Tuning a minibinder against protein Churchill

The target, protein Churchill: MCVDCVKEEFPCRDTMCLEDGSYLLNFSRCARCQELGNLSIEDKYCSEDESGLELITYQHVCPNCGHIIASHEYSFTVEDGYMLYTMSCALCGEAEDQRSVLPYDDRQRSFF

The starting binder, 70 residues long: NEELVRIIEEIRAYIKDRRMNSKLSNLELDRYKNILYYLVEIAEAFGLEETAKRARLSAYRIVFKILRRQ

Structure prediction before any mutation:
Amino acid sequence: MCVDCVKEEFPCRDTMCLEDGSYLLNFSRCARCQELGNLSIEDKYCSEDESGLELITYQHVCPNCGHIIASHEYSFTVEDGYMLYTMSCALCGEAEDQRSVLPYDDRQRSFF
Amino acid sequence: NEELVRIIEEIRAYIKDRRMNSKLSNLELDRYKNILYYLVEIAEAFGLEETAKRARLSAYRIVFKILRRQ
Repeated sequence: MCVDCVKEEFPCRDTMCLEDGSYLLNFSRCARCQELGNLSIEDKYCSEDESGLELITYQHVCPNCGHIIASHEYSFTVEDGYMLYTMSCALCGEAEDQRSVLPYDDRQRSFF
Repeated sequence: NEELVRIIEEIRAYIKDRRMNSKLSNLELDRYKNILYYLVEIAEAFGLEETAKRARLSAYRIVFKILRRQ
């Protein structure tokens, strides 16, 4: 994690936030090479276990010099009828959200 | 039923790759969600409970991504 590359470490996100480019408001510049702009995503890993837990991890990396700006972690699961989301990233921020699956129930009775 | 499971899982894997590695509009995401729910219905009709569960979870992940943008 590059402390000098971000304006605020782990900013609080009250909304669900995983959109591309959302980090640009918090990215200052690469402390190693002083470049601005979009970061690359490196070492992306995604797994899904038997319980339905999805874990996604990757690094935000300066494309000019390879400096690692921040590690990004995302998890998603469904427990007891609720979708549970977490995000933790020094650059993108921290968030938790919980939504009932009931409004999105897949019983599509008009599907016949 | 082994071939049906393979087909459903191939479609699910393709949609996962699109969700993970492509910038999709909410319209495109909604279409994939609907396909996944259709796969749930098919899997349930053939008694494929685990396949139906995995497809449903995939649909929930798309729903959540759509909600994230609101």

The site spans target strands bearing acidic E48 and E54 and hydrophobic F76, V78, M83 and Y85, flanked by Y104 and a loop around M16. The binder meets it mainly through helix 3, with help from helices 1 and 2. All structures and binding outcomes here are computed, not measured. Each step mutates the incumbent, the best design so far, and is compared with it. Mutated positions always belong to the binder.

Step 1. What does Y60→R/R68→L do in helix 3?

Result: The pair is predicted to impair binding and is dropped. Y60 rests on target F76, V78, M83 and V101, whereas arginine instead forms a salt bridge with target D106. Position 68 moves from target M16 and C17 to L18 and Y85, and the binder shifts. Losing the ring's hydrophobic contacts is a plausible cost, though neither mutation is isolated.

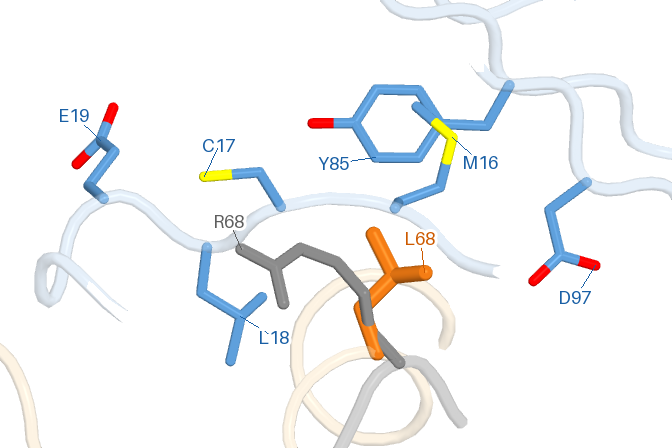
R68→L near target M16, C17, L18 and Y85, with the old side chain gray, the new one orange and target residues blue. Dashes in these pictures mark polar contacts in a single prediction; the text counts only contacts that most of the models share.

Step 2. How does Y38→T/R68→H fare?

Result: Predicted binding is about the same, so the incumbent stays. Position 38, in helix 2, has no lasting target contact either way. In a shifted pose, H68 touches target M16, L18, Y85 and D97 and hydrogen-bonds to D97, while binder R56 pairs with target D105. These new contacts bring no net gain.

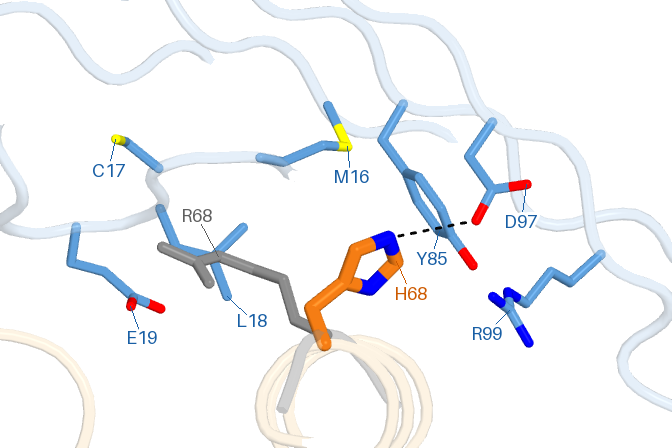
R68→H beside target M16, L18, Y85 and D97.

Step 3. What about R68→M alone?

Result: This mutation is predicted to leave binding essentially unchanged and is not kept. Methionine lies against target M16 and C17 just as arginine does, suggesting that the charge matters little here.

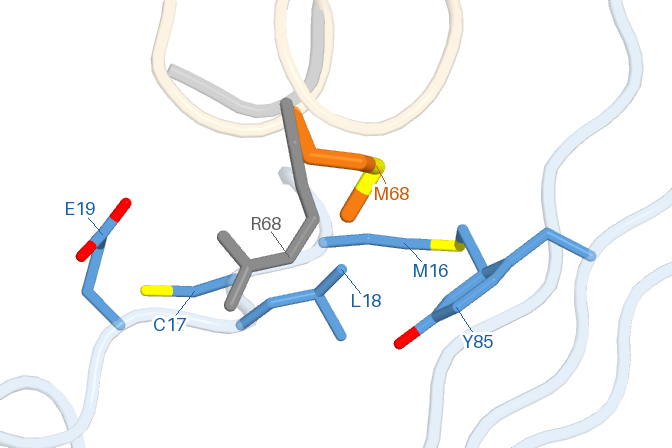
R68→M beside target M16 and C17.

Step 4. And R68→S?

Result: Again, little change in binding is predicted, and R68 stays. The binder shifts, bringing S68 and F64 against target L18. Position 68 seems tolerant in this design, which points tentatively to Y60→R as the liability in step 1.

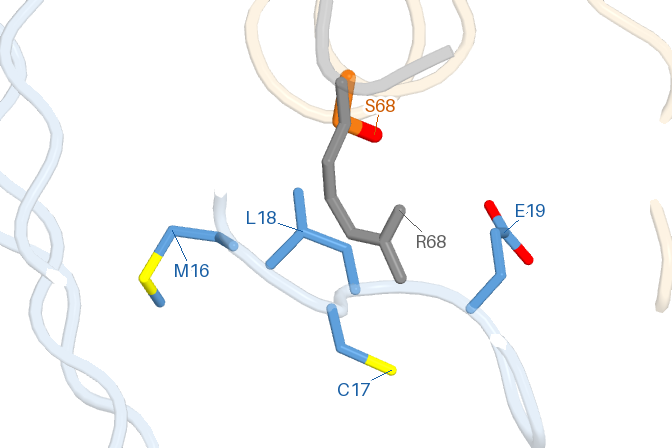
R68→S near target M16, C17 and L18.

Step 5. What follows from R61→I/F64→L in helix 3?

Result: The combination is predicted to diminish binding and is discarded. R61 forms salt bridges with target E48 and E54, hydrogen-bonds to the G52 backbone and leans on F76. F64 sits on target F76, M83 and Y85. Isoleucine cannot supply those polar bonds, and leucine offers less surface than phenylalanine, but the variant cannot be placed reliably, so its contacts are unknown.

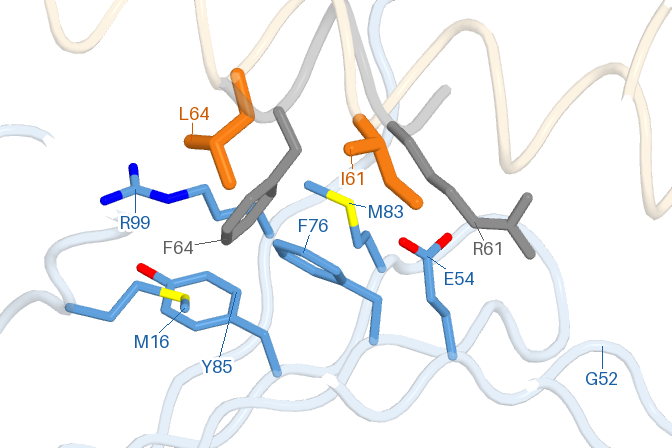
R61→I/F64→L with target G52, E54, F76, M83 and Y85.

Step 6. How does helix 3 respond to K53→P/R56→A?

Result: These mutations are predicted to impair binding severely and are rejected. K53 only grazes target E50 and R56 has no regular partner, so lost contacts hardly explain it. Proline lacks a backbone amide hydrogen and may distort the helix, but it is not tested alone, and the variant's placement is uncertain.

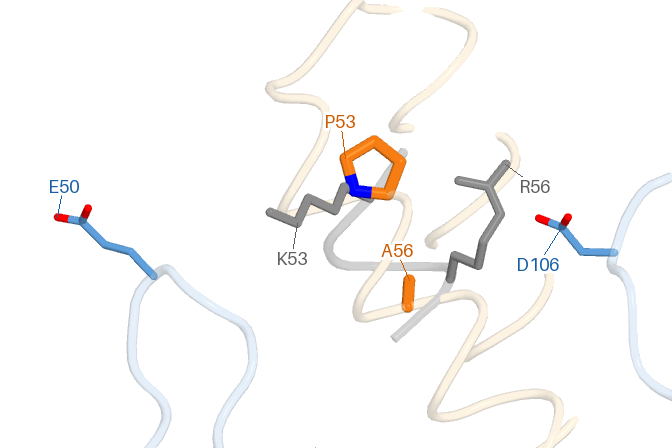
K53→P/R56→A near target E50 and D106, with the variant laid onto the earlier design's pose.

Step 7. What happens with R19→A in helix 1?

Result: Alanine is predicted to diminish binding, so R19 remains. Its salt bridge with target E54 disappears and the binder shifts. Binder M20 leaves target C46 and I56, and R61 trades target E48 for E19. Binder K16 takes up E54, apparently without compensating. R19 probably helps hold the binder in register.

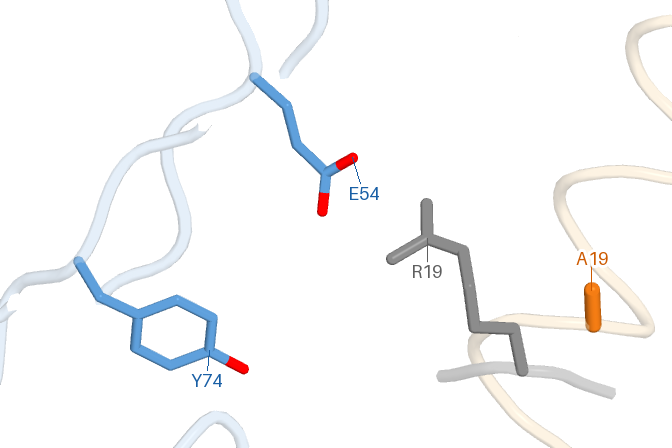
R19→A near target E54 and Y74.

Step 8. What does R61→L do by itself?

Result: It is predicted to impair binding and is set aside. No dependable pose emerges, but leucine cannot reproduce arginine's bonds to target E48, E54 and G52. Together with step 5, this suggests that hydrophobic bulk is no substitute for positive charge between these acids.

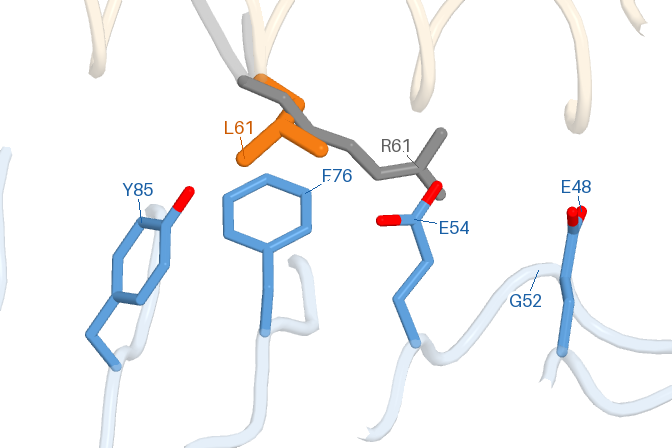
R61→L among target E48, G52, E54 and F76.

Step 9. How does R12→Q/R19→A compare?

Result: The pair is predicted to diminish binding, and the incumbent holds. Helix 1 loses the charges that pair with target E48 and E54, and the variant's pose is in doubt. Since R19→A is unfavorable alone, the separate value of R12 remains open.

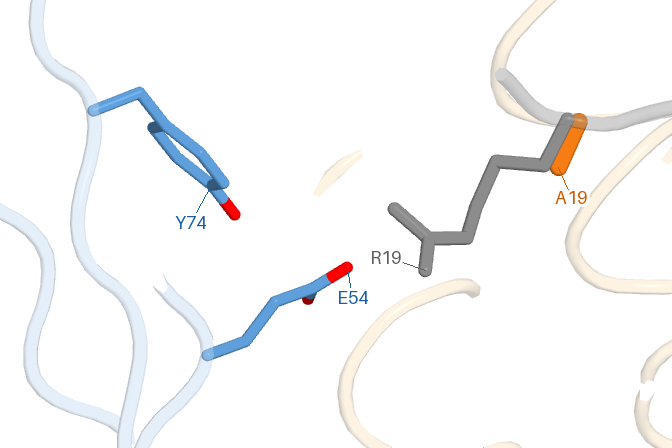
R19→A, part of this pair, near target E54 and Y74.

Step 10. What comes of Y37→F/L67→I?

Result: Binding is predicted to stay roughly level, and neither mutation is adopted. In helix 2, F37 lacks the hydroxyl that bonds to the target Y104 backbone and merely brushes D105. In helix 3, I67 keeps leucine's contact with Y104. As the pose shifts, binder V63 gains target M83, while R61 gives up target E48 and G52 for E19. Gains and losses may cancel.

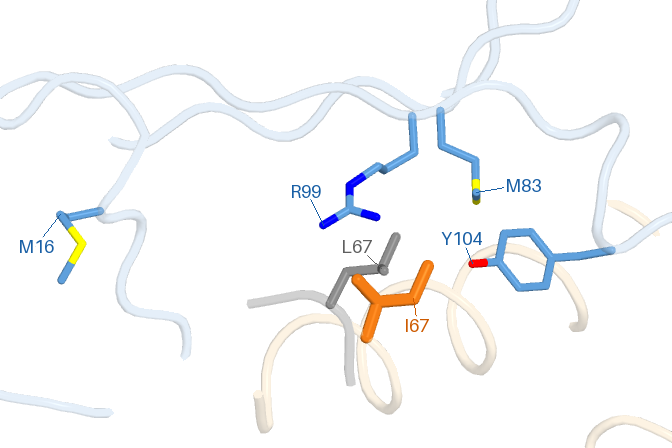
L67→I near target M83, R99 and Y104.

Step 11. What is the effect of F64→M/L67→V?

Result: The pair is predicted to boost binding and makes the new incumbent. M64 retains target F76, M83 and Y85 and adds M16, D97 and R99, while V67 still meets Y104. Binder R56, V63 and K65 gain target D105, M83 and M16, respectively. Flexible methionine may fit this surface better than a rigid ring, or the smaller valine may let the helix settle; the two cannot be separated.

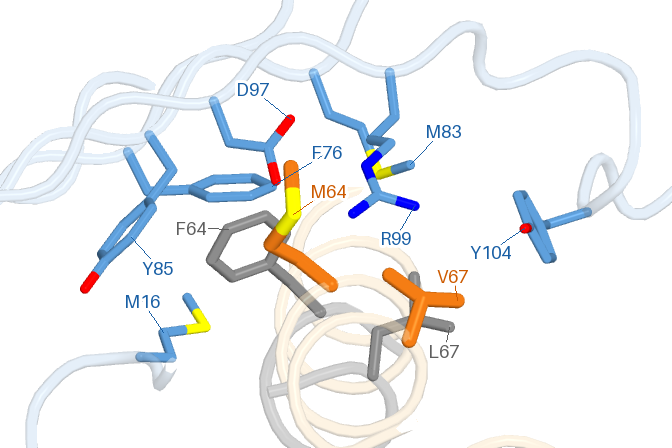
F64→M/L67→V against target M16, F76, M83, Y85, D97, R99 and Y104.

Step 12. What about V63→S/R68→A in helix 3?

Result: This is predicted to impair binding, so both are dropped. S63 keeps target Y104 but loses M83. In the incumbent, R68 now pairs with target D97 and hydrogen-bonds to the R13 and D14 backbones, despite lying near positively charged R99; alanine touches only L18. Binder M64 and K65 also lose target M16. Either mutation could be responsible, since the earlier tolerance at 68 may not carry over.

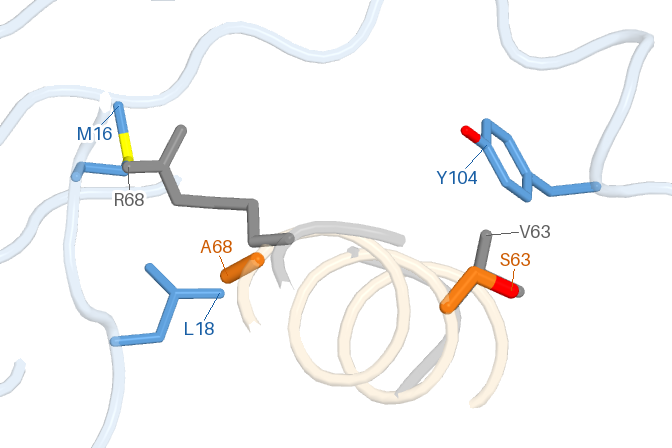
V63→S/R68→A near target M16, L18 and Y104, with the old binder laid onto the new pose.

Step 13. How does L57→W fare in helix 3?

Result: Tryptophan is predicted to improve binding and is carried forward. Leucine touches only target V78, while the larger ring also covers E50, S51 and G52. That broader packing likely outweighs the loss of binder K53's hydrogen bond to the target E50 backbone.

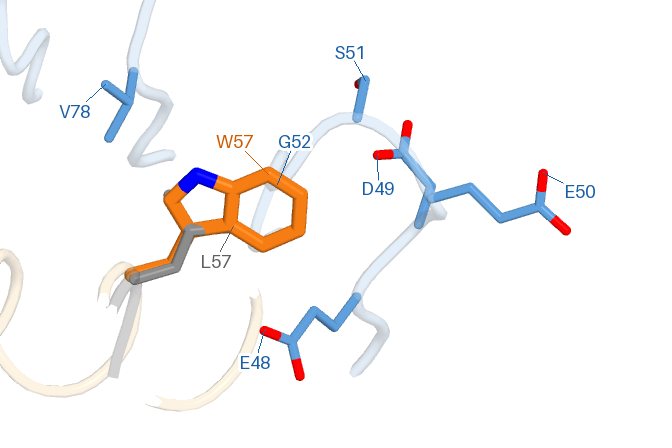
L57→W beside target E50, S51, G52 and V78.

Step 14. What does S22→D do in the loop after helix 1?

Result: On its own it is predicted to diminish binding and is not kept. Neither residue holds a target contact, so the effect seems indirect. Binder K16, R19 and N21 lose their bonds to target E54, Y74 and K44, respectively. New contacts, including binder K16 and M20 on target C46, apparently fall short.

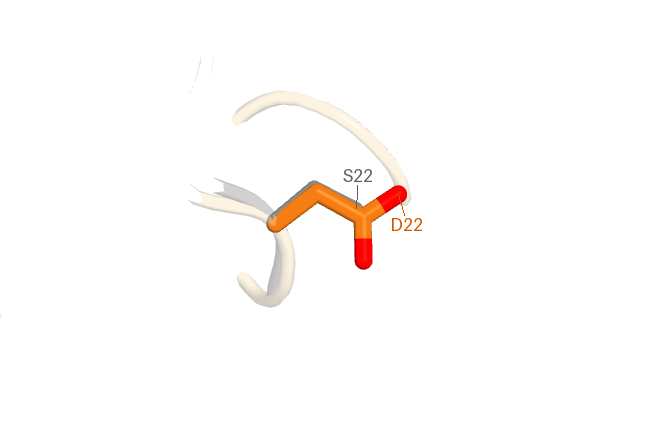
S22→D, with the old binder laid onto the new pose and no target residue close enough to draw.

Step 15. And S22→D/Y38→M?

Result: Together they are predicted to impair binding, leaving the incumbent in place. D22 again finds no partner, and the same bonds are lost. Y38, which in the incumbent lies against target R109, gives way to a methionine with no stable contact. The loop mutation could account for the outcome by itself.

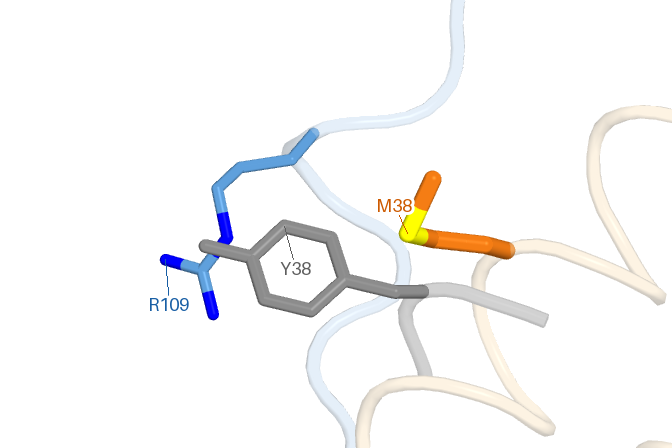
Y38→M near target R109.

Step 16. What happens with K16→G/S22→D?

Result: This pair is predicted to boost binding and becomes the incumbent. G16, in helix 1, gives up the salt bridge with target E54. D22 now nestles against target C17, L18 and E19 and hydrogen-bonds to the backbones of L18, E19 and D20, a role well suited to a carboxylate facing amide hydrogens. Binder R19 gains target L18, though binder N21 loses target K44. Since S22→D is unfavorable with K16 present, glycine may give the segment the room or flexibility to dock. K16→G is not tested alone.

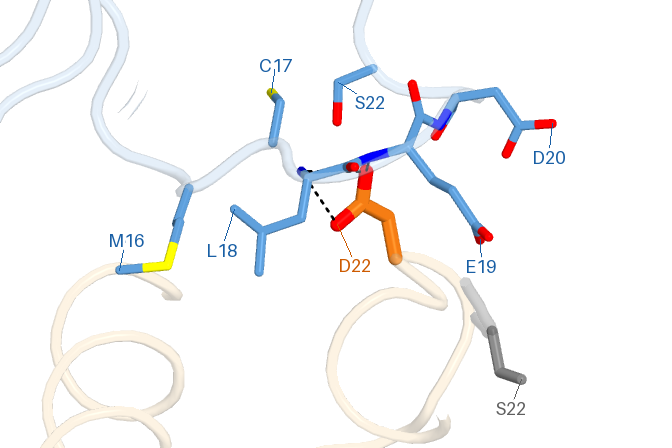
S22→D beside target C17, L18, E19 and D20, with the old binder laid onto the new pose.

The best design overall carries K16→G/S22→D/L57→W/F64→M/L67→V. It has a confidently modelled interface and is predicted to bind far better than the start.

Its sequence: NEELVRIIEEIRAYIGDRRMNDKLSNLELDRYKNILYYLVEIAEAFGLEETAKRARWSAYRIVMKIVRRQ

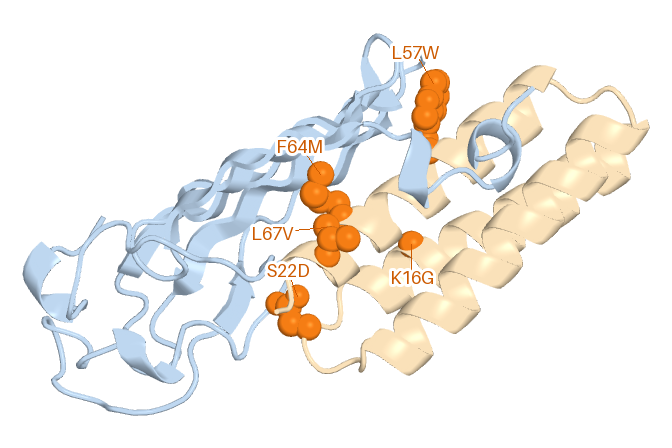
The final complex, with the target pale blue, the binder pale orange and side chains that differ from the start as orange spheres.

For this target, the predictions favor arginines at binder positions 19 and 61, facing acidic E54 and E48, with R12 also pairing with E48. Along helix 3 they favor nonpolar cover for the target's strands: tryptophan at 57 over V78 and the E50 to G52 turn, tyrosine at 60 on F76 and M83, and methionine at 64 paired with valine at 67, spanning Y85 to Y104. V63 and R68 are worth retaining, though their individual shares are unresolved. Aspartate at 22 suits the target backbone from L18 to D20, but is favored only alongside glycine at 16.

The predictions argue against removing the charge at 19 or 61, and against aspartate at 22 while K16 remains. Less certainly, since each comes paired with another mutation, they also disfavor arginine at 60, serine at 63 and proline at 53.